A valine on one helix of the bacterial heme-degrading monooxygenase HmoA lies at the heart of this binding site, offering a nonpolar foothold near several charged side chains. The binder is a helical miniprotein of 68 residues.

Target sequence: MIHIWATVEIGDLEKFVGVFATAGARARRQHGSRSSRVFAVPGDPSQVRVLFEWDSREAFEGFLNDPEVRATMQSSGTVGRPDFLFLDALADLPG

Starting binder sequence: SVLEEAPDRLRRLVGRFVEWAREDIPPGDKEEYAREGREFMRMAVPVVLHTARQKLLREYFGPEAARQ

That valine, target Val17, meets both helix 1 and helix 2 of the binder. All structures here are modelled, and every effect on binding is an estimate untested by experiment. Each variant makes a substitution in the reference, the best binder so far, and is compared with it.

## Variant 1: p.Val47Trp

Binder Val47, on helix 2, rests against target Leu13 and Val17. With tryptophan here, the prediction is a far worse binder. No reliable bound arrangement emerges, perhaps because the indole ring is too large for a space that fits valine.

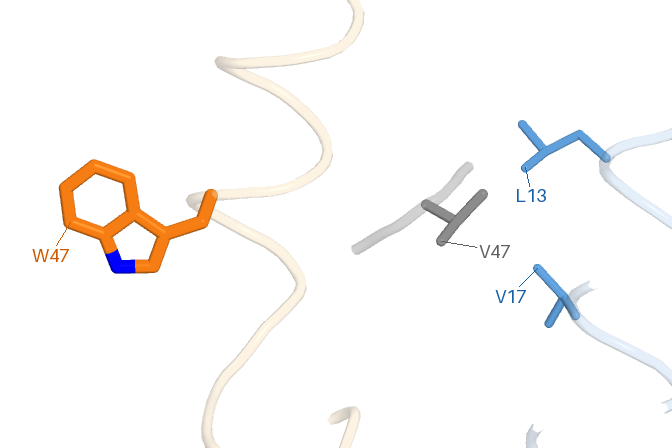
The p.Val47Trp variant laid onto the reference pose, with the old side chain gray, the new one orange, and target Leu13 and Val17 blue. In every panel, a dashed line is a polar contact in that particular model; the description keeps to bonds found in a majority of the models.

## Variant 2: p.Phe17Trp

Binder Phe17, on helix 1, only grazes target Thr22. Carrying tryptophan, the binder is expected to bind far less readily, and its placement becomes uncertain. So faint a contact hardly explains this; the phenylalanine may instead support the binder's own fold.

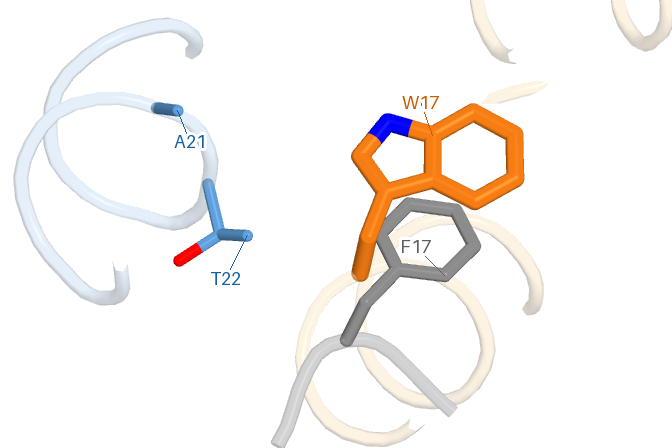
The p.Phe17Trp substitution beside target Ala21 and Thr22.

## Variant 3: p.Arg16Trp

Binder Arg16, on helix 1, lies against target Lys15. Following p.Arg16Trp, the modelled complex is far less stable and has no dependable geometry. A rigid ring probably cannot reproduce arginine's flexible stem and water-friendly tip.

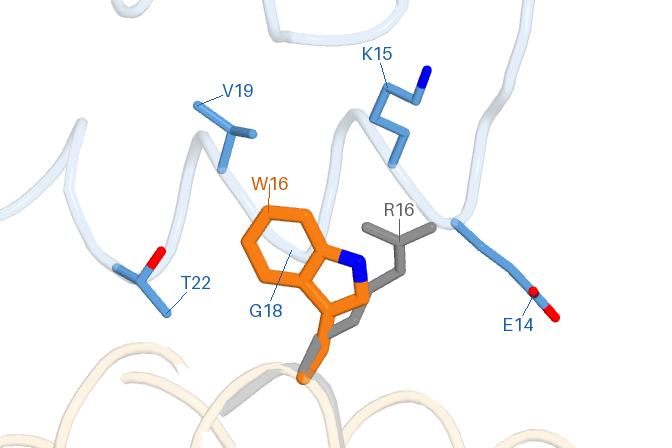
The p.Arg16Trp substitution with target Glu14, Lys15, Gly18, Val19 and Thr22.

## Variant 4: p.Leu13Phe

Binder Leu13, on helix 1, nestles against target Glu14 and Val17. In the computational screen, p.Leu13Phe is predicted to weaken binding greatly. The binder finds no convincing position. Both side chains are nonpolar, so size or shape is the likely difficulty.

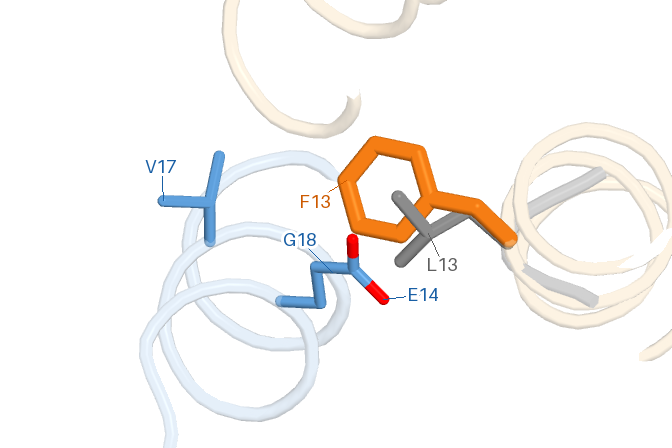
The p.Leu13Phe substitution near target Glu14, Val17 and Gly18.

## Variant 5: p.Phe17Asp

Aspartate replaces binder Phe17, which just brushes target Thr22. The computed result is a far worse binder, with no trustworthy bound structure. That both a larger ring and a small acid fare badly suggests that phenylalanine fits the binder's internal packing closely.

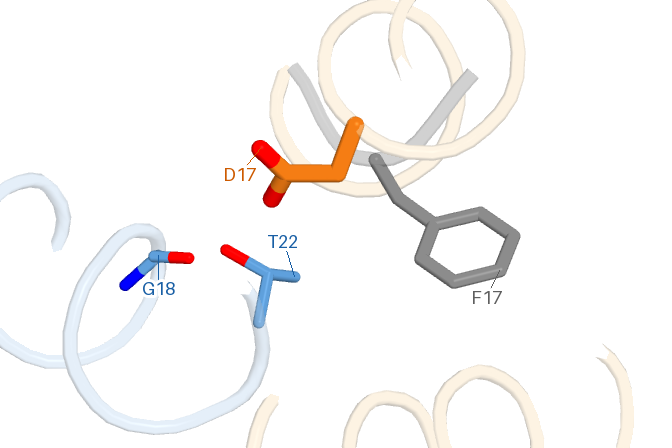
The p.Phe17Asp substitution with target Gly18 and Thr22.

## Variant 6: p.Leu13Tyr

Tyrosine takes the place of binder Leu13, which touches target Glu14 and Val17. The binder is now predicted to bind far less readily, and its contacts cannot be assigned reliably. As with phenylalanine, an aromatic ring may be too bulky this close to the target helix.

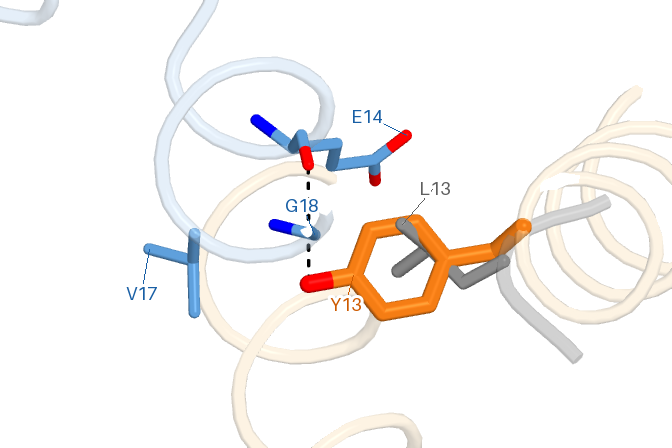
The p.Leu13Tyr substitution beside target Glu14, Val17 and Gly18.

## Variant 7: p.Asp24Glu

Binder Asp24, on helix 1, holds target Arg26 through a salt bridge and a backbone hydrogen bond. After p.Asp24Glu, the modelled complex is about equally stable, and the reference stays. Glutamate keeps both interactions, so its extra length appears easy to accommodate.

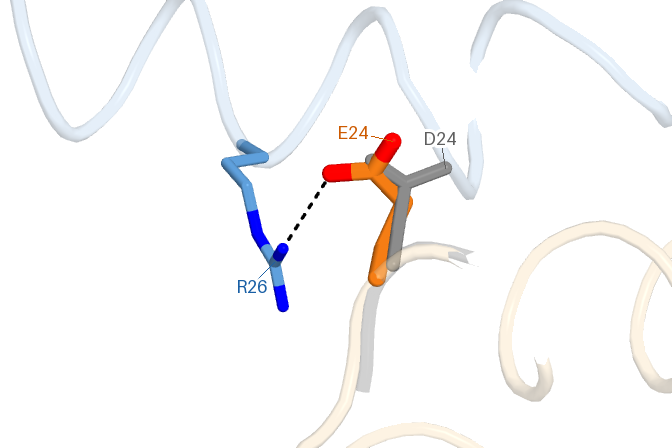
The p.Asp24Glu substitution next to target Arg26.

## Variant 8: p.Ala44Phe

Binder Ala44, on helix 2, makes only glancing contact with target Val17. Phenylalanine here is predicted to weaken binding sharply, leaving no well-defined complex. A light contact need not mean spare room: alanine's smallness may be what lets the helices approach.

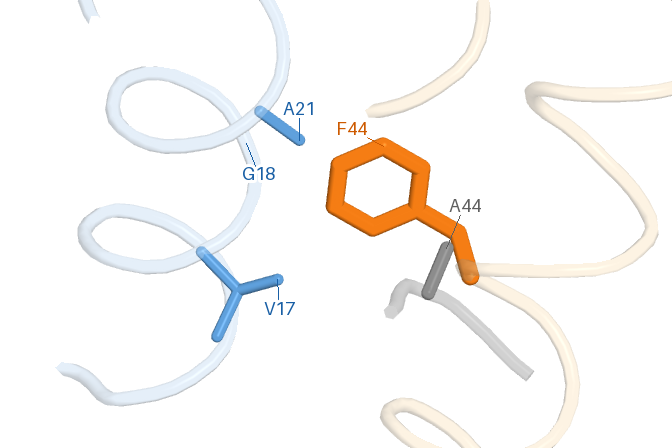
The p.Ala44Phe substitution with target Val17, Gly18 and Ala21.

## Variant 9: p.Arg9Met

Binder Arg9, on helix 1, leans on target Glu14 and forms a salt bridge with it. With methionine, the prediction is a far better binder, which becomes the reference. Met9 still lies against Glu14, without the salt bridge. The contacts alone do not explain the gain. Possibly the charge is redundant, since binder Arg12 also pairs with Glu14, and removing it eases repulsion along an arginine-rich helix.

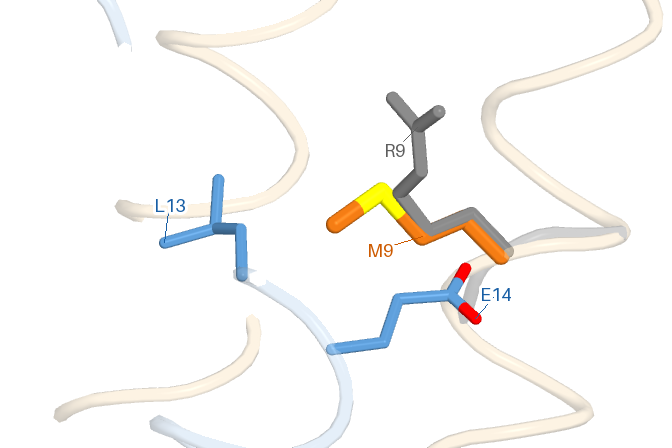
The p.Arg9Met substitution beside target Leu13 and Glu14.

## Variant 10: p.Asp24Leu

In the new reference, binder Asp24 makes just its backbone hydrogen bond to target Arg26. Given leucine, the binder is expected to bind much as before, and the substitution is not kept. Leu24 rests against Arg26, while binder Arg35 comes close to the like-charged target Arg29. The new packing may offset that repulsion and the missing bond.

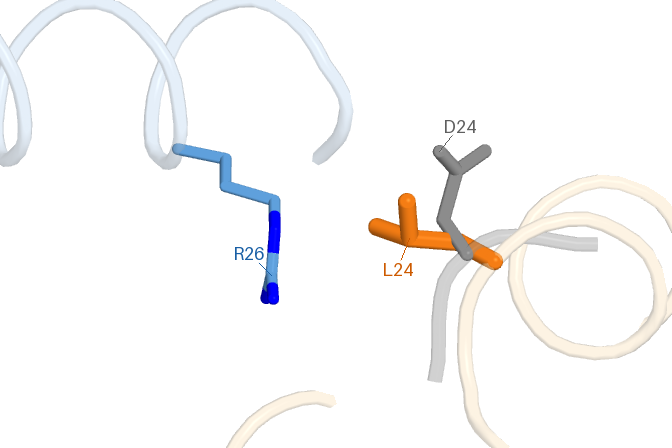
The p.Asp24Leu substitution with target Arg26.

## Variant 11: p.Arg16Met

Methionine replaces binder Arg16 where it meets target Lys15. The resulting complex is computed to be far less stable, with no credible placement of the binder. Neither tryptophan nor flexible methionine serves here, which suggests that arginine's charged tip matters.

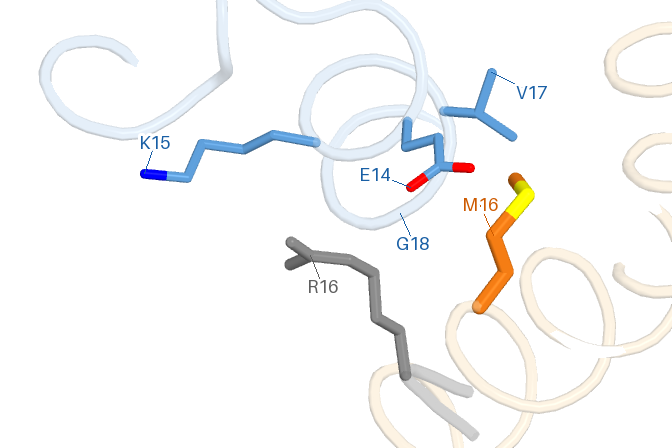
The p.Arg16Met variant laid onto the reference pose, with target Glu14, Lys15, Val17 and Gly18.

## Variant 12: p.Glu39Asp

Binder Glu39, on helix 2, forms a salt bridge with target Arg29 in the reference. Shortening it to aspartate is predicted to leave binding about unchanged, and Glu39 stays. Asp39 has no lasting contact with the target, so this bridge probably contributes little.

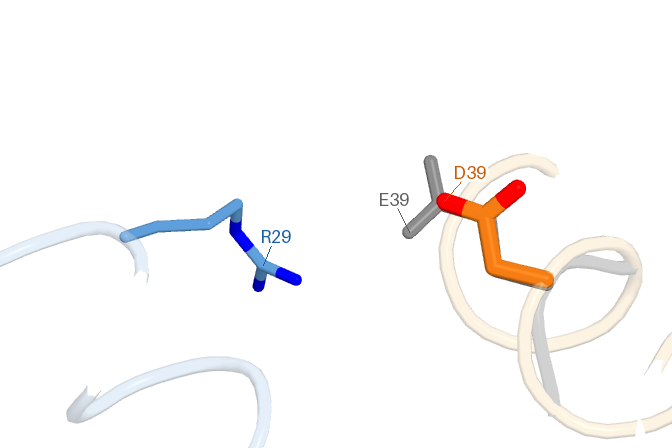
The p.Glu39Asp substitution near target Arg29.

## Variant 13: p.Asp24Asn

Binder Asp24, whose backbone hydrogen-bonds to target Arg26, becomes its neutral amide counterpart. The computed result is a better binder, and the reference now carries both Met9 and Asn24. The hydrogen bond persists, and binder Arg16 gains contact with target Glu14. A subtle shift of helix 1 may be responsible; loss of charge alone seems insufficient, since leucine brings no predicted gain.

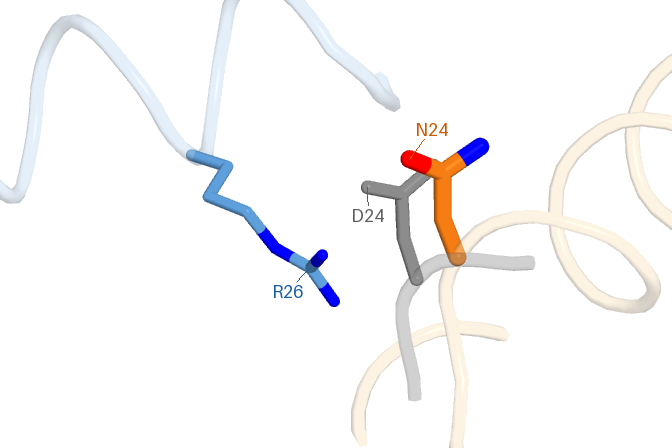
The p.Asp24Asn substitution beside target Arg26.

## Variant 14: p.Met43Ile

Binder Met43, on helix 2, reaches among target Phe16, Val17, Phe20, Ala21 and Val38. With isoleucine, the binder is predicted to bind far less readily. Ile43 no longer touches Phe16 or Ala21. Binder Phe40 loses target Val17, binder Arg16 trades target Glu14 and Lys15 for Gly18, and binder Arg12 settles against Glu14. The shorter, branched side chain probably underfills this hydrophobic patch and disturbs the wider fit.

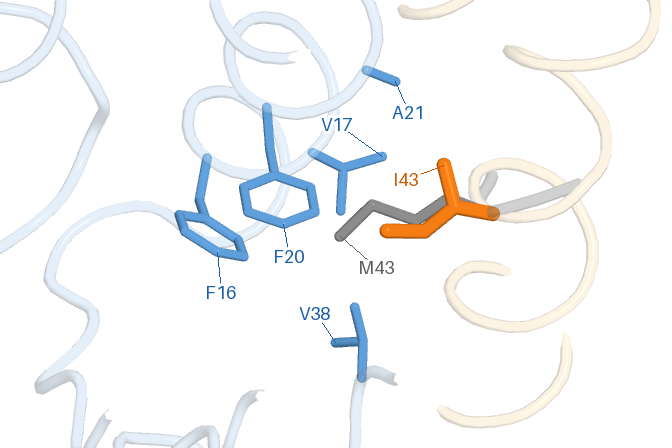
The p.Met43Ile substitution among target Phe16, Val17, Phe20, Ala21 and Val38.

## Variant 15: p.Phe40Arg

Binder Phe40, on helix 2, covers target Val17, Ala21 and Thr22. Following p.Phe40Arg, the modelled complex is far less stable and its arrangement is unresolved. Placing a charge on this largely nonpolar surface likely strips water from it without adequate compensation.

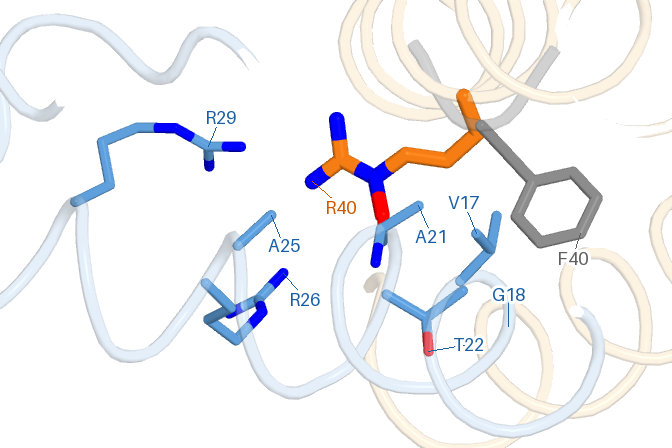
The p.Phe40Arg substitution with target residues including Val17, Ala21, Thr22, Arg26 and Arg29.

## Variant 16: p.Leu13Asn

Binder Leu13, seated on target Glu14 and Val17, becomes a polar residue of similar size. The screen predicts much weaker binding. Asn13 touches Val17 and hydrogen-bonds to the Glu14 backbone, but binder Arg16 loses Glu14, and binder Gln54 loses a hydrogen bond to the backbone of target Gly43. Taken with the aromatic variants, this suggests that both leucine's shape and its nonpolar character count.

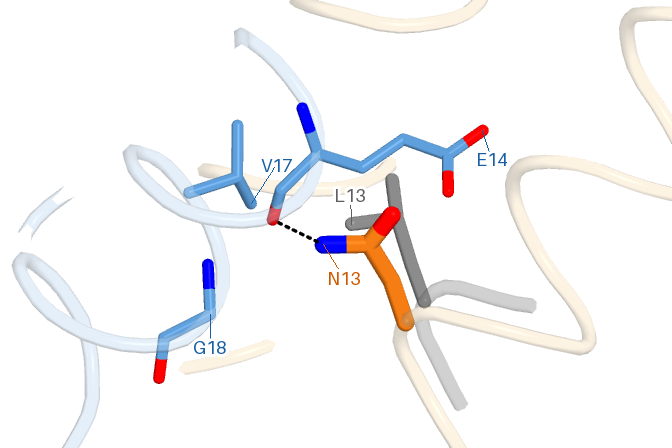
The p.Leu13Asn substitution near target Glu14, Val17 and Gly18.

## Variant 17: p.Asn24Tyr

Binder Asn24 makes a backbone hydrogen bond to target Arg26. With tyrosine, the prediction is a worse binder. Tyr24 merely skims Arg26, and binder Arg16 loses its contact with target Glu14. The large ring may undo the seating of helix 1 that asparagine allows.

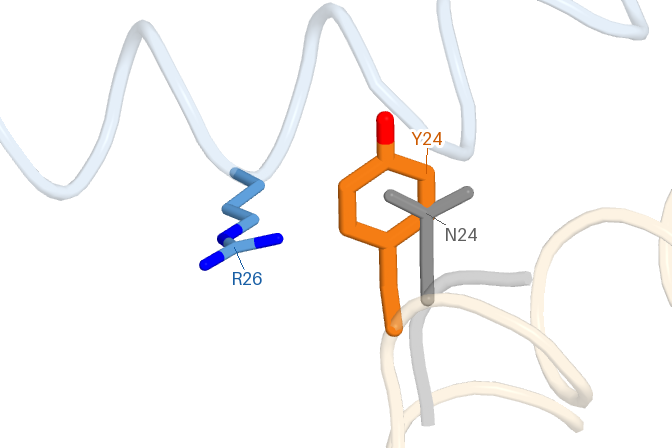
The p.Asn24Tyr substitution next to target Arg26.

## What the target asks of a binder

The best design overall is p.Arg9Met/p.Asp24Asn, predicted to bind far better than the start through a confidently modelled interface.

Final binder sequence: SVLEEAPDMLRRLVGRFVEWARENIPPGDKEEYAREGREFMRMAVPVVLHTARQKLLREYFGPEAARQ

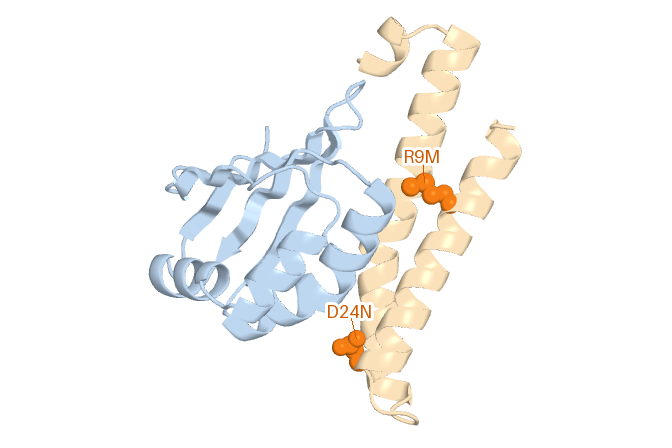
The whole final complex, with the target pale blue, the binder pale orange, and the substituted Met9 and Asn24 side chains as orange spheres.

The predictions favor a closely fitted nonpolar center around target Val17. On the binder, that means leucine at 13, phenylalanine at 40, compact residues at 44 and 47, and a long, unbranched methionine at 43 that reaches target Phe16, Phe20 and Val38. Binder Phe17 and Arg16 also appear worth keeping, although their contacts look modest.

Around this center, the models prefer methionine at binder position 9 and a small neutral amide at 24. Salt bridges remain from binder Arg12 to target Glu14, and from binder Glu32 and Glu36 to the target's Arg26 and Arg29 patch, though no variant tests them directly. Those from binder positions 9 and 39 appear dispensable.

The predictions argue against adding aromatic bulk at binder positions 13, 16, 17, 24, 44 or 47, placing polar or charged groups at 13, 17 or 40, and shortening the reach of position 43.